Biochemist: How does a small protein grip a surface where greasy methionine, valine and isoleucine side chains lie among hydroxyls, amides and exposed backbone? That is the problem posed by this site on a Bacillota protein-N(Pi)-phosphohistidine--sugar phosphotransferase.

The target, possibly one domain of the protein, is: MAKRVRIIVACGSGVATSTLASQDVISVAEEYGVDYTLNKCSMVQLPSMSQTADLVLTTNNYKGDLDTPHMSVMGFVTGIGKDKLRQTLGDKLVEIANS

The starting minibinder, 94 residues long, is: SSLEDLTEEDLEELVESAKEDIKKGNADEFFEWLRENAEGHRELALAIIARAAVEMGAEDEEEALELAEEGADDEEKFEEVMDRFSEKIKDAAS

Folding the sequences together gives this model.
């Protein structure tokens, strides 16, 4: 049985962009059949919150050191390159769920 | 409605309105509006201007996304990226 993937969505300012991005993240997880939890946080909270997550998704080019895998989902907010981003995220979620 | 209630459809309408303003010669008013509304919402402002730039042919998709991601890092980077998009959009509209 595949594992539930614990996802954190983080943004640098306000909550609106993480909320928008989260709609697409949920859609991808459902399309790929991946069980998940999703929590939102600020960049300030991210180092601490990431320790309880399996994947960190950011709406910027996060350059800090995390032990948890991370990638940008700014493409969901902009609407630019969404198809490629959905595939990249979906493949990553499946990989983590089967790890 | 409030910013936490912003939908993807609302964002699309903002982008379309921005493109119309730019085509009518009101680009500086659009850029001023974005900067005034960017306080606390840098990622949203970047998303609007980047998408407008791509849809108007002012910037290619890969470059626009990279710039938007860079502009979200801090205030100095944000201003540099907004200036770059503004210049590219105005050139494309002229």
């Amino acid at each position: 049985m595949a594992k539930r993937v614990r996802i954190i969505v983080a943004c640098g300012s306000g909550v609106a962009t993480s909320t928008l991005a989260s709609q697409d993240v949920i859609s991808v997880a459902e399309e790929y059949g991946v069980d998940y939890t999703l929590n939102k946080c600020s960049m300030v909270q991210l180092p601490s919150m990431s320790q309880t997550a399996d994947l960190v998704l950011t709406t910027n080019n996060y350059k800090g050191d995390l032990d948890t895998p991370h990638m940008s989902v700014m493409g969901f907010v902009t609407g630019i390159g969404k198809d490629k981003l959905r595939q990249t995220l979906g493949d990553k979620l499946v990989e983590i769920a089967n790890s | 409605s409030s910013l936490e209630d912003l939908t993807e459809e609302d964002l699309e309408e903002l982008v379309e309105s921005a493109k119309e303003d730019i085509k009518k010669g009101n680009a500086d008013e659009f850029f001023e509006w974005l900067r005034e509304n960017a306080e606390g919402h840098r990622e949203l402002a970047l998303a609007i201007i980047a998408r407008a730039a791509v849809e108007m042919g002012a910037e290619d998709e890969e470059e626009a996304l990279e710039l938007a991601e860079e502009g979200a890092d801090d205030e100095e980077k944000f201003e540099e990226v907004m200036d770059r998009f503004s210049e590219k959009i105005k050139d494309a509209a002229s």

Structural biologist: The binder meets the site mainly through helices 3 and 4, with helix 1 also in reach. Every structure and outcome here is a computed prediction, and none is a laboratory measurement. Each variant is compared with the parent, meaning the best design so far.

Biochemist: Is the variant with glutamate in place of Ala47 better, worse or tied?

Structural biologist: Far worse, by prediction. Ala47, in helix 3, rests against the target's Val77 and Thr78, and with glutamate there is no reliable bound pose. A longer, charged side chain probably cannot fit where that methyl group sits.

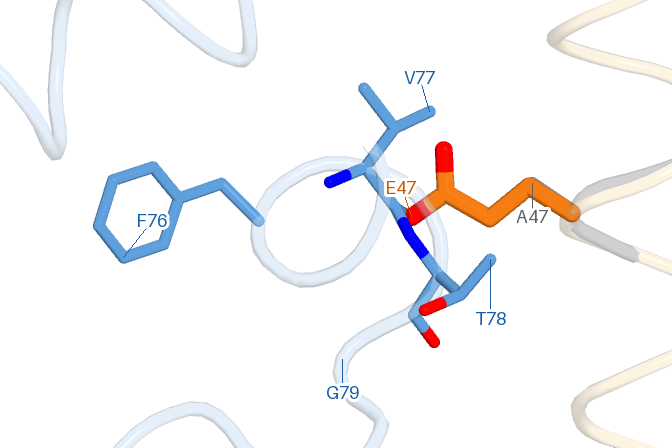
Glutamate in place of Ala47, laid onto the parent's pose, with the old side chain gray, the new one orange and target residues Phe76 to Gly79 blue. Here and below, any dashes link polar atoms that lie close in one sampled model; the text follows the consensus of the predictions, so the two can differ.

Biochemist: Give me a call on lysine in place of Ala50: keep, cut or indifferent?

Structural biologist: Cut; predicted binding worsens greatly. Ala50, also in helix 3, only grazes the target's Ile80, and the lysine variant cannot be placed with confidence. Light contact may not mean room for a long, charged chain.

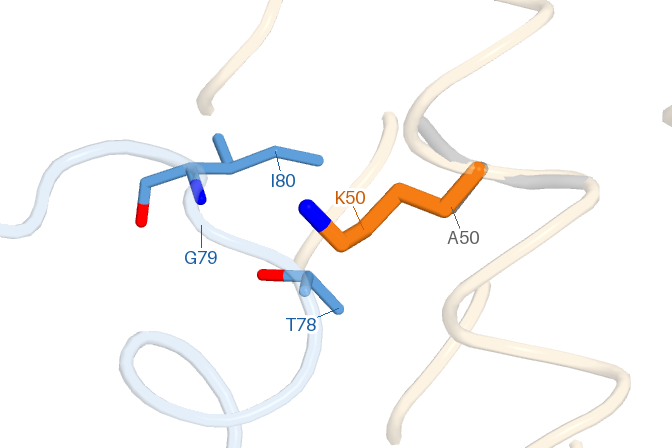
Lysine in place of Ala50, laid onto the parent's pose, with target Thr78, Gly79 and Ile80.

Biochemist: Is tyrosine in place of Arg51 likely to gain or lose affinity?

Structural biologist: It is expected to lose a great deal. Arg51, in helix 3, brushes the target's Thr78, Gly79 and Ile80, while tyrosine leaves the binding pose uncertain. A rigid ring may adapt less well than a flexible chain, though such faint contacts do not explain so large a loss.

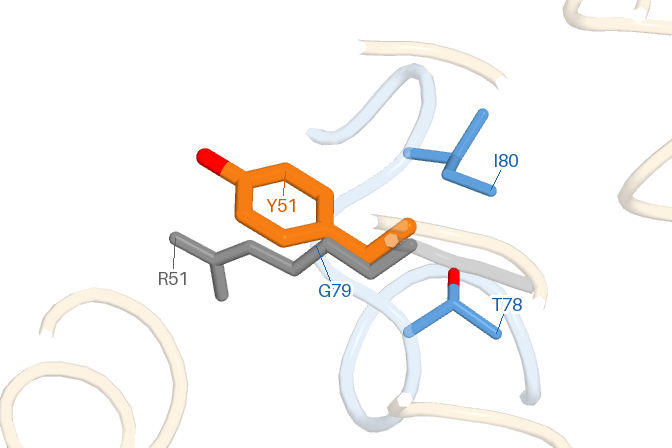
Tyrosine in place of Arg51, with target Thr78, Gly79 and Ile80.

Biochemist: Does glycine in place of Ala50 favour or disfavour binding?

Structural biologist: It disfavours binding in the prediction. Glycine grazes the target's Ile80 just as alanine does, so the contacts offer no explanation. Its extra backbone freedom may destabilize helix 3.

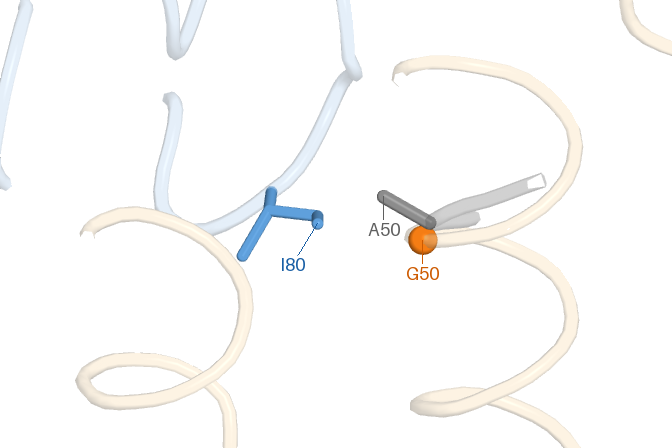
Glycine in place of Ala50, with target Ile80.

Biochemist: Does arginine in place of Ala50 weaken or strengthen the grip?

Structural biologist: It sharply weakens the modelled grip. Alanine's light touch on target Ile80 gives way to a complex with no dependable pose. Taken with lysine and glycine, this suggests a position suited to something small, uncharged and comfortable in a helix.

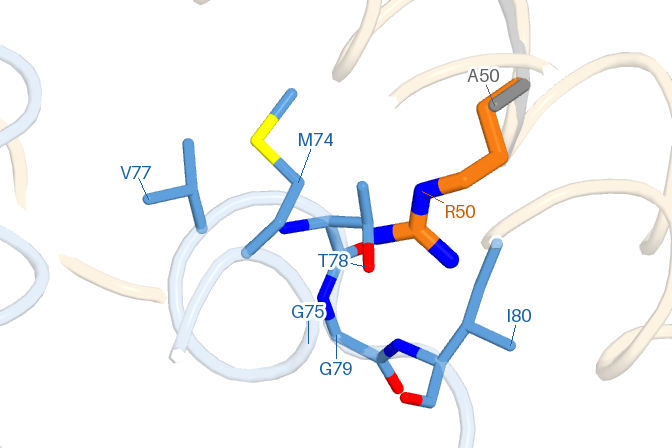
Arginine in place of Ala50, laid onto the parent's pose, with target residues including Met74, Thr78 and Ile80.

Biochemist: Does phenylalanine in place of Leu11 tend to improve or spoil binding?

Structural biologist: It improves predicted binding, and this variant becomes the parent. Leu11, in helix 1, hardly reaches the target's Val77, whereas phenylalanine packs against its Thr78. The larger nonpolar side chain plausibly closes a gap. Elsewhere, binder Arg51 gains a hydrogen bond to that threonine's backbone, binder Asp73 forms a salt bridge with target Lys63, and binder Glu8 is no longer close to the like charge of target Asp24.

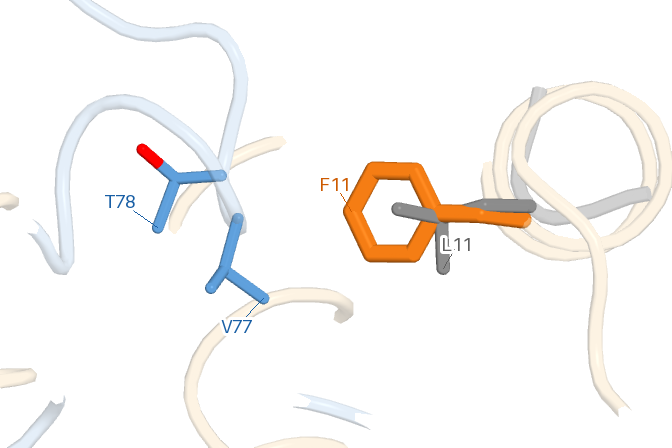
Phenylalanine in place of Leu11, with target Val77 and Thr78.

Biochemist: How would you tag phenylalanine in place of Leu65: better, worse or tie?

Structural biologist: Much worse, as computed. Leu65, in helix 4, lies against the target's Met74 and Gly75, and no convincing pose emerges with phenylalanine. Both side chains are hydrophobic, so the ring's size or shape is the likely trouble.

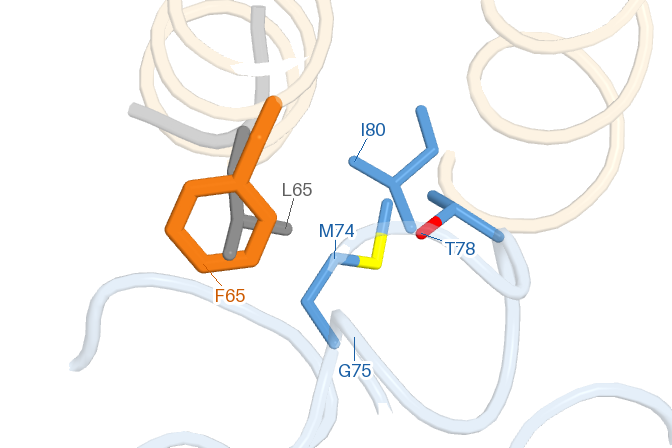
Phenylalanine in place of Leu65, with target Met74, Gly75, Thr78 and Ile80.

Biochemist: Keep, cut or indifferent for arginine in place of Glu8?

Structural biologist: Keep; modelled binding improves, making this the new parent. Glu8, in helix 1, has a salt bridge with target Lys82. Arginine instead hydrogen bonds to the backbone of target Phe76 and Val77. It can donate to carbonyl oxygens as glutamate cannot, which may outweigh the lost charge pair. Binder Leu65 also shifts off target Gly75 and onto Thr78 and Ile80, while binder Glu43 loses its packing on target Met74, and binder Asp73 loses its salt bridge.

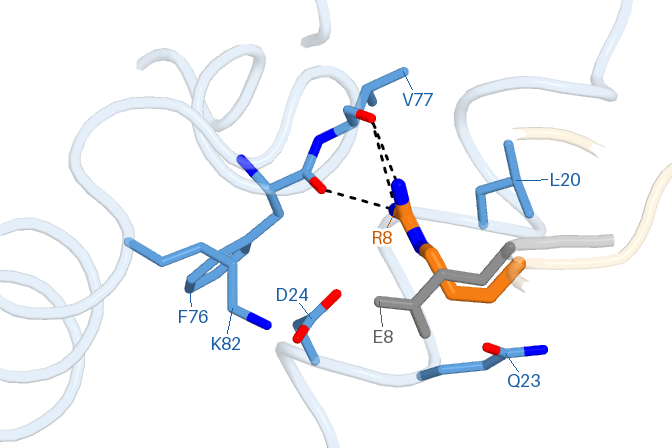
Arginine in place of Glu8, with target residues including Asp24, Phe76, Val77 and Lys82.

Biochemist: Assess histidine in place of Ala47: a gain or a loss of affinity?

Structural biologist: A large predicted loss. Alanine still sits against the target's Val77 and Thr78, and the histidine variant has no trustworthy placement. Since an acid and a largely neutral ring both fare badly, bulk is probably the shared problem.

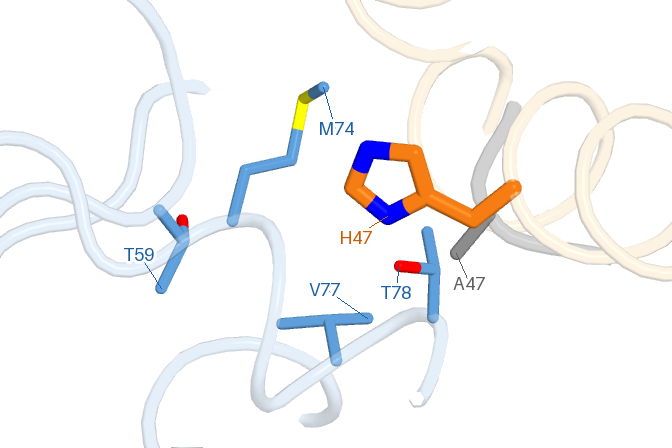
Histidine in place of Ala47, with target Thr59, Met74, Val77 and Thr78.

Biochemist: Comment on whether glycine in place of Leu65 favours or disfavours binding.

Structural biologist: It strongly disfavours computed binding. The parent's leucine covers the target's Met74, Thr78 and Ile80. Glycine makes no lasting contact, and binder Glu69 stops packing against target Asn61. With phenylalanine also faring poorly, I infer that this patch needs filling by a side chain of about leucine's size and shape.

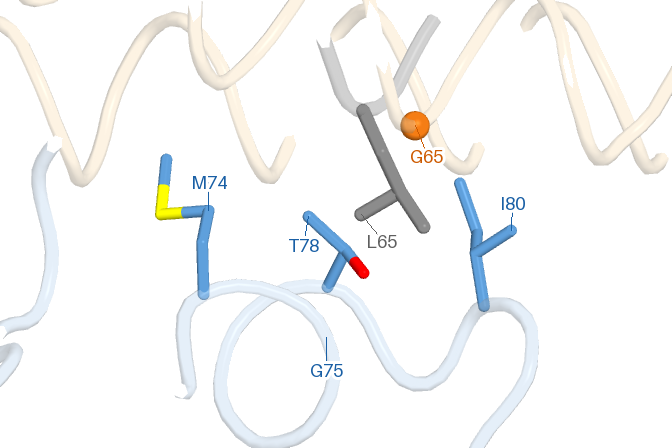
Glycine in place of Leu65, with target Met74, Gly75, Thr78 and Ile80.

Biochemist: Is the grip stronger or weaker with threonine in place of Glu43?

Structural biologist: Neither; the predicted grip is essentially unchanged, so the parent stays. From helix 3, glutamate packs against the target's Cys11, Gly12, Thr17 and Thr59, hydrogen bonding to the glycine's backbone and both threonines. The new residue bonds through its own backbone to target Ser13 and leans on target Thr17 and Met74. One set of contacts may compensate for the other.

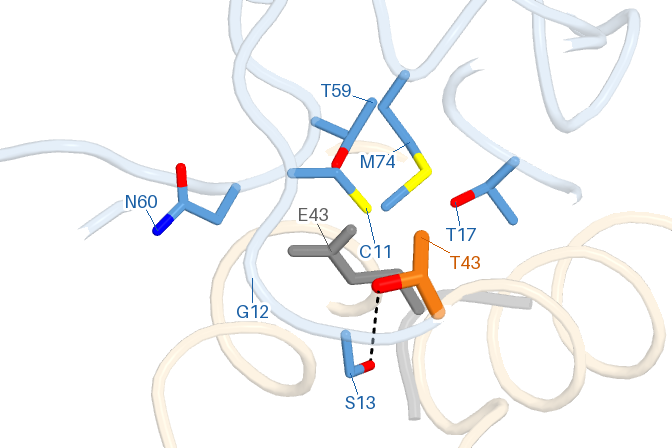
Threonine in place of Glu43, with target residues including Gly12, Ser13, Thr17, Thr59 and Met74.

Biochemist: Would aspartate in place of Glu61 improve or spoil binding?

Structural biologist: It seems to do neither in the prediction, and Glu61 stays. Either acid, in helix 4, rests against the target's Ile80. Shortening the chain by one carbon preserves both charge and contact, which probably explains the tie.

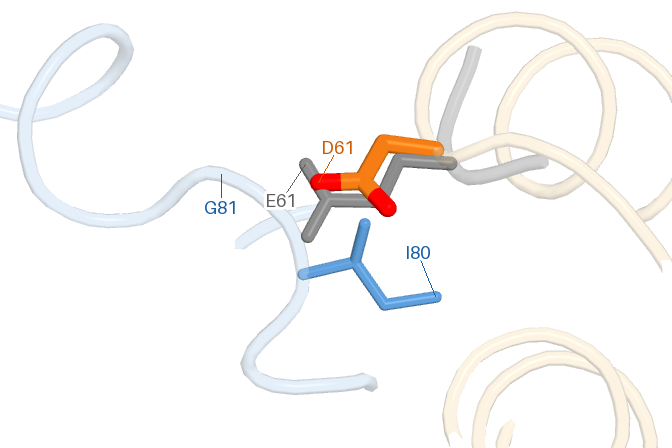
Aspartate in place of Glu61, with target Ile80 and Gly81.

Biochemist: Better, worse or tie for histidine in place of Phe11?

Structural biologist: Predicted to be far worse. Packing on target Thr78 gives way to a hydrogen bond with the backbone of target Val77. Binder Arg8 trades its own bond to that valine for one to the backbone of target Leu20, and comes near the like charge of target Lys82. Binder Glu43 gains a bond to the backbone of target Ser13 but loses packing on target Cys11 and Thr59. Comparing leucine, phenylalanine and histidine, position 11 appears to need both reach and a nonpolar surface.

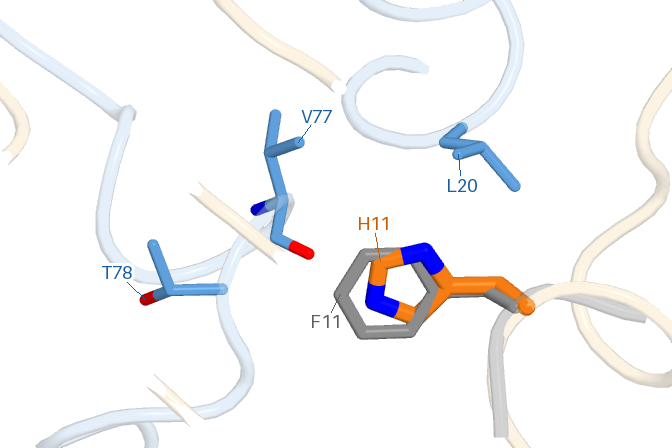
Histidine in place of Phe11, with target Leu20, Val77 and Thr78.

Biochemist: What is your call on asparagine in place of Asp73?

Structural biologist: Keep; computed binding improves, and the mutation joins the parent. Aspartate, in helix 4, only skims the target's Asn60 and Asn61. Asparagine hydrogen bonds to the first, and packs against the second while bonding to its backbone. Binder Glu43 meanwhile loses its packing on target Thr59. A neutral side chain may settle against this loop more easily than a strongly hydrated carboxylate.

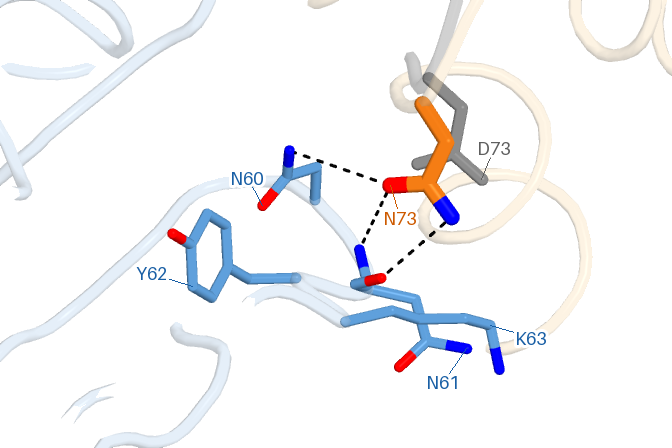
Asparagine in place of Asp73, with target Asn60, Asn61, Tyr62 and Lys63.

Biochemist: Is affinity likely to rise or fall with proline in place of Leu6?

Structural biologist: Likely neither; it is expected to hold, and the parent keeps leucine. This loop residue exchanges packing on target Leu20 for packing on target Ala16, perhaps an even nonpolar trade. Binder Glu70 gains contact with target Asn61, while binder Asn73 loses its hydrogen bond to target Asn60.

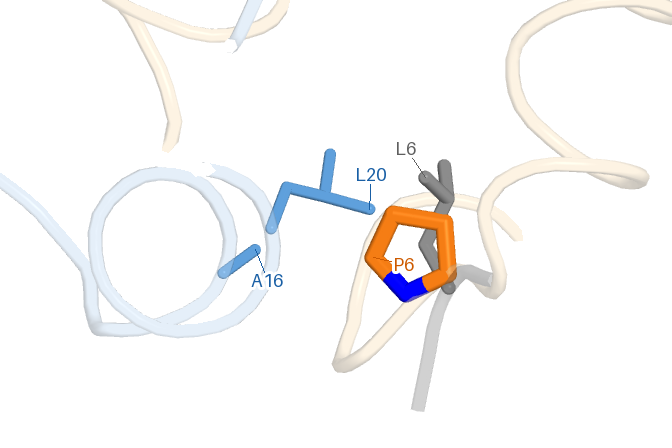
Proline in place of Leu6, with target Ala16 and Leu20.

Biochemist: Is binding favoured or disfavoured by leucine in place of Asn73?

Structural biologist: Neither, as modelled, so asparagine stays. Leucine gives up the hydrogen bonds to target Asn60 and Asn61 but packs against both, and binder Glu43 regains its packing on target Thr59. Asparagine's advantage over aspartate may therefore owe more to close contact and lack of charge than to particular hydrogen bonds.

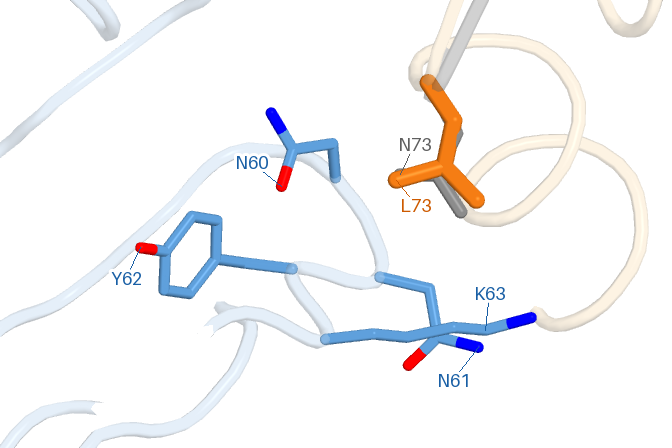
Leucine in place of Asn73, with target Asn60, Asn61, Tyr62 and Lys63.

Biochemist: Does lysine in place of Glu9 strengthen or weaken the hold on the target?

Structural biologist: The predicted hold is about the same, and the mutation is not carried forward. Neither side chain at this helix 1 position makes steady contact with the target, which is presumably why reversing the charge matters so little.

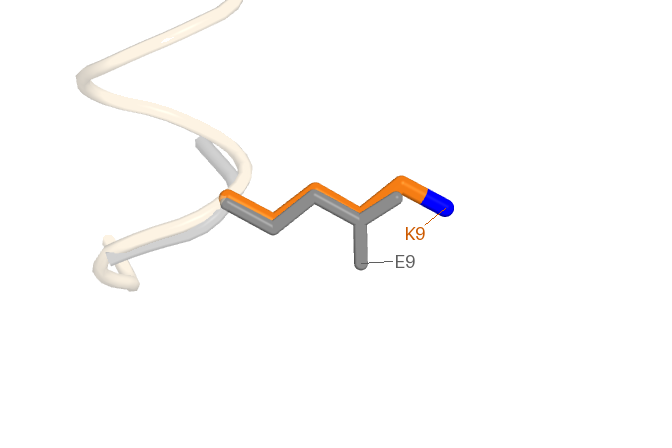
Lysine in place of Glu9, with no target residue near enough to draw.

Biochemist: Does alanine in place of Ile22 tend to improve binding or spoil it?

Structural biologist: It seems to do neither, by prediction, and the parent stands. This helix 1 position has no persistent target contact before or after. Binder Glu43 gains packing on target Thr59 and loses its hydrogen bond to target Thr17, with no apparent net effect.

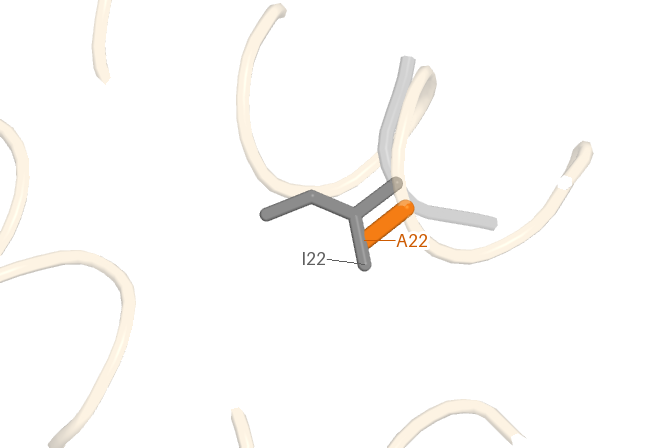
Alanine in place of Ile22, with no target residue near enough to draw.

Biochemist: Which design is best overall?

Structural biologist: The one with arginine in place of Glu8, phenylalanine in place of Leu11 and asparagine in place of Asp73. It is predicted to be far better than the start, and its interface is modelled with confidence.

Its sequence is: SSLEDLTREDFEELVESAKEDIKKGNADEFFEWLRENAEGHRELALAIIARAAVEMGAEDEEEALELAEEGANDEEKFEEVMDRFSEKIKDAAS

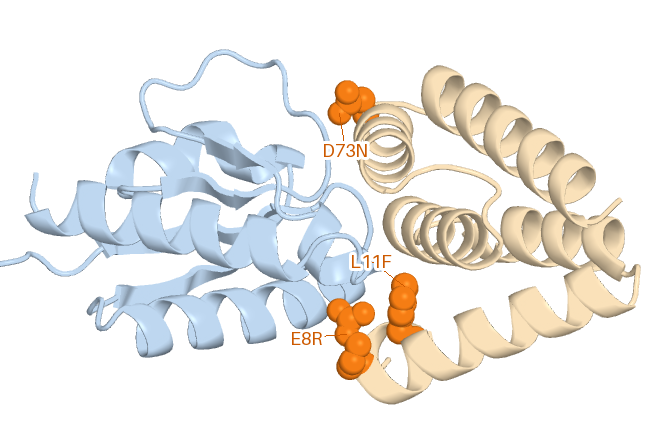
The whole final complex, with the target pale blue, the binder pale orange and the side chains of binder Arg8, Phe11 and Asn73 as orange spheres.

Biochemist: So what does this target want from a binder?

Structural biologist: The predictions favour a close fit around the target's stretch from Met74 to Ile80. On the binder, that means small alanines at 47 and 50, leucine at 65 and a large nonpolar ring at 11, with arginines at 8 and 51 bonding to the target's backbone. Against the target's Asn60 and Asn61, they favour a neutral residue at binder position 73, either asparagine or leucine. Binder Val54, Ala68, Glu69 and Ala72 add contacts, though no variant tests them, and positions 6, 43 and 61 contact the target yet tolerate the one alternative tried at each.

The predictions argue against bulk at binder position 47, long positive chains or glycine at 50, tyrosine at 51, histidine at 11, and either phenylalanine or glycine at 65.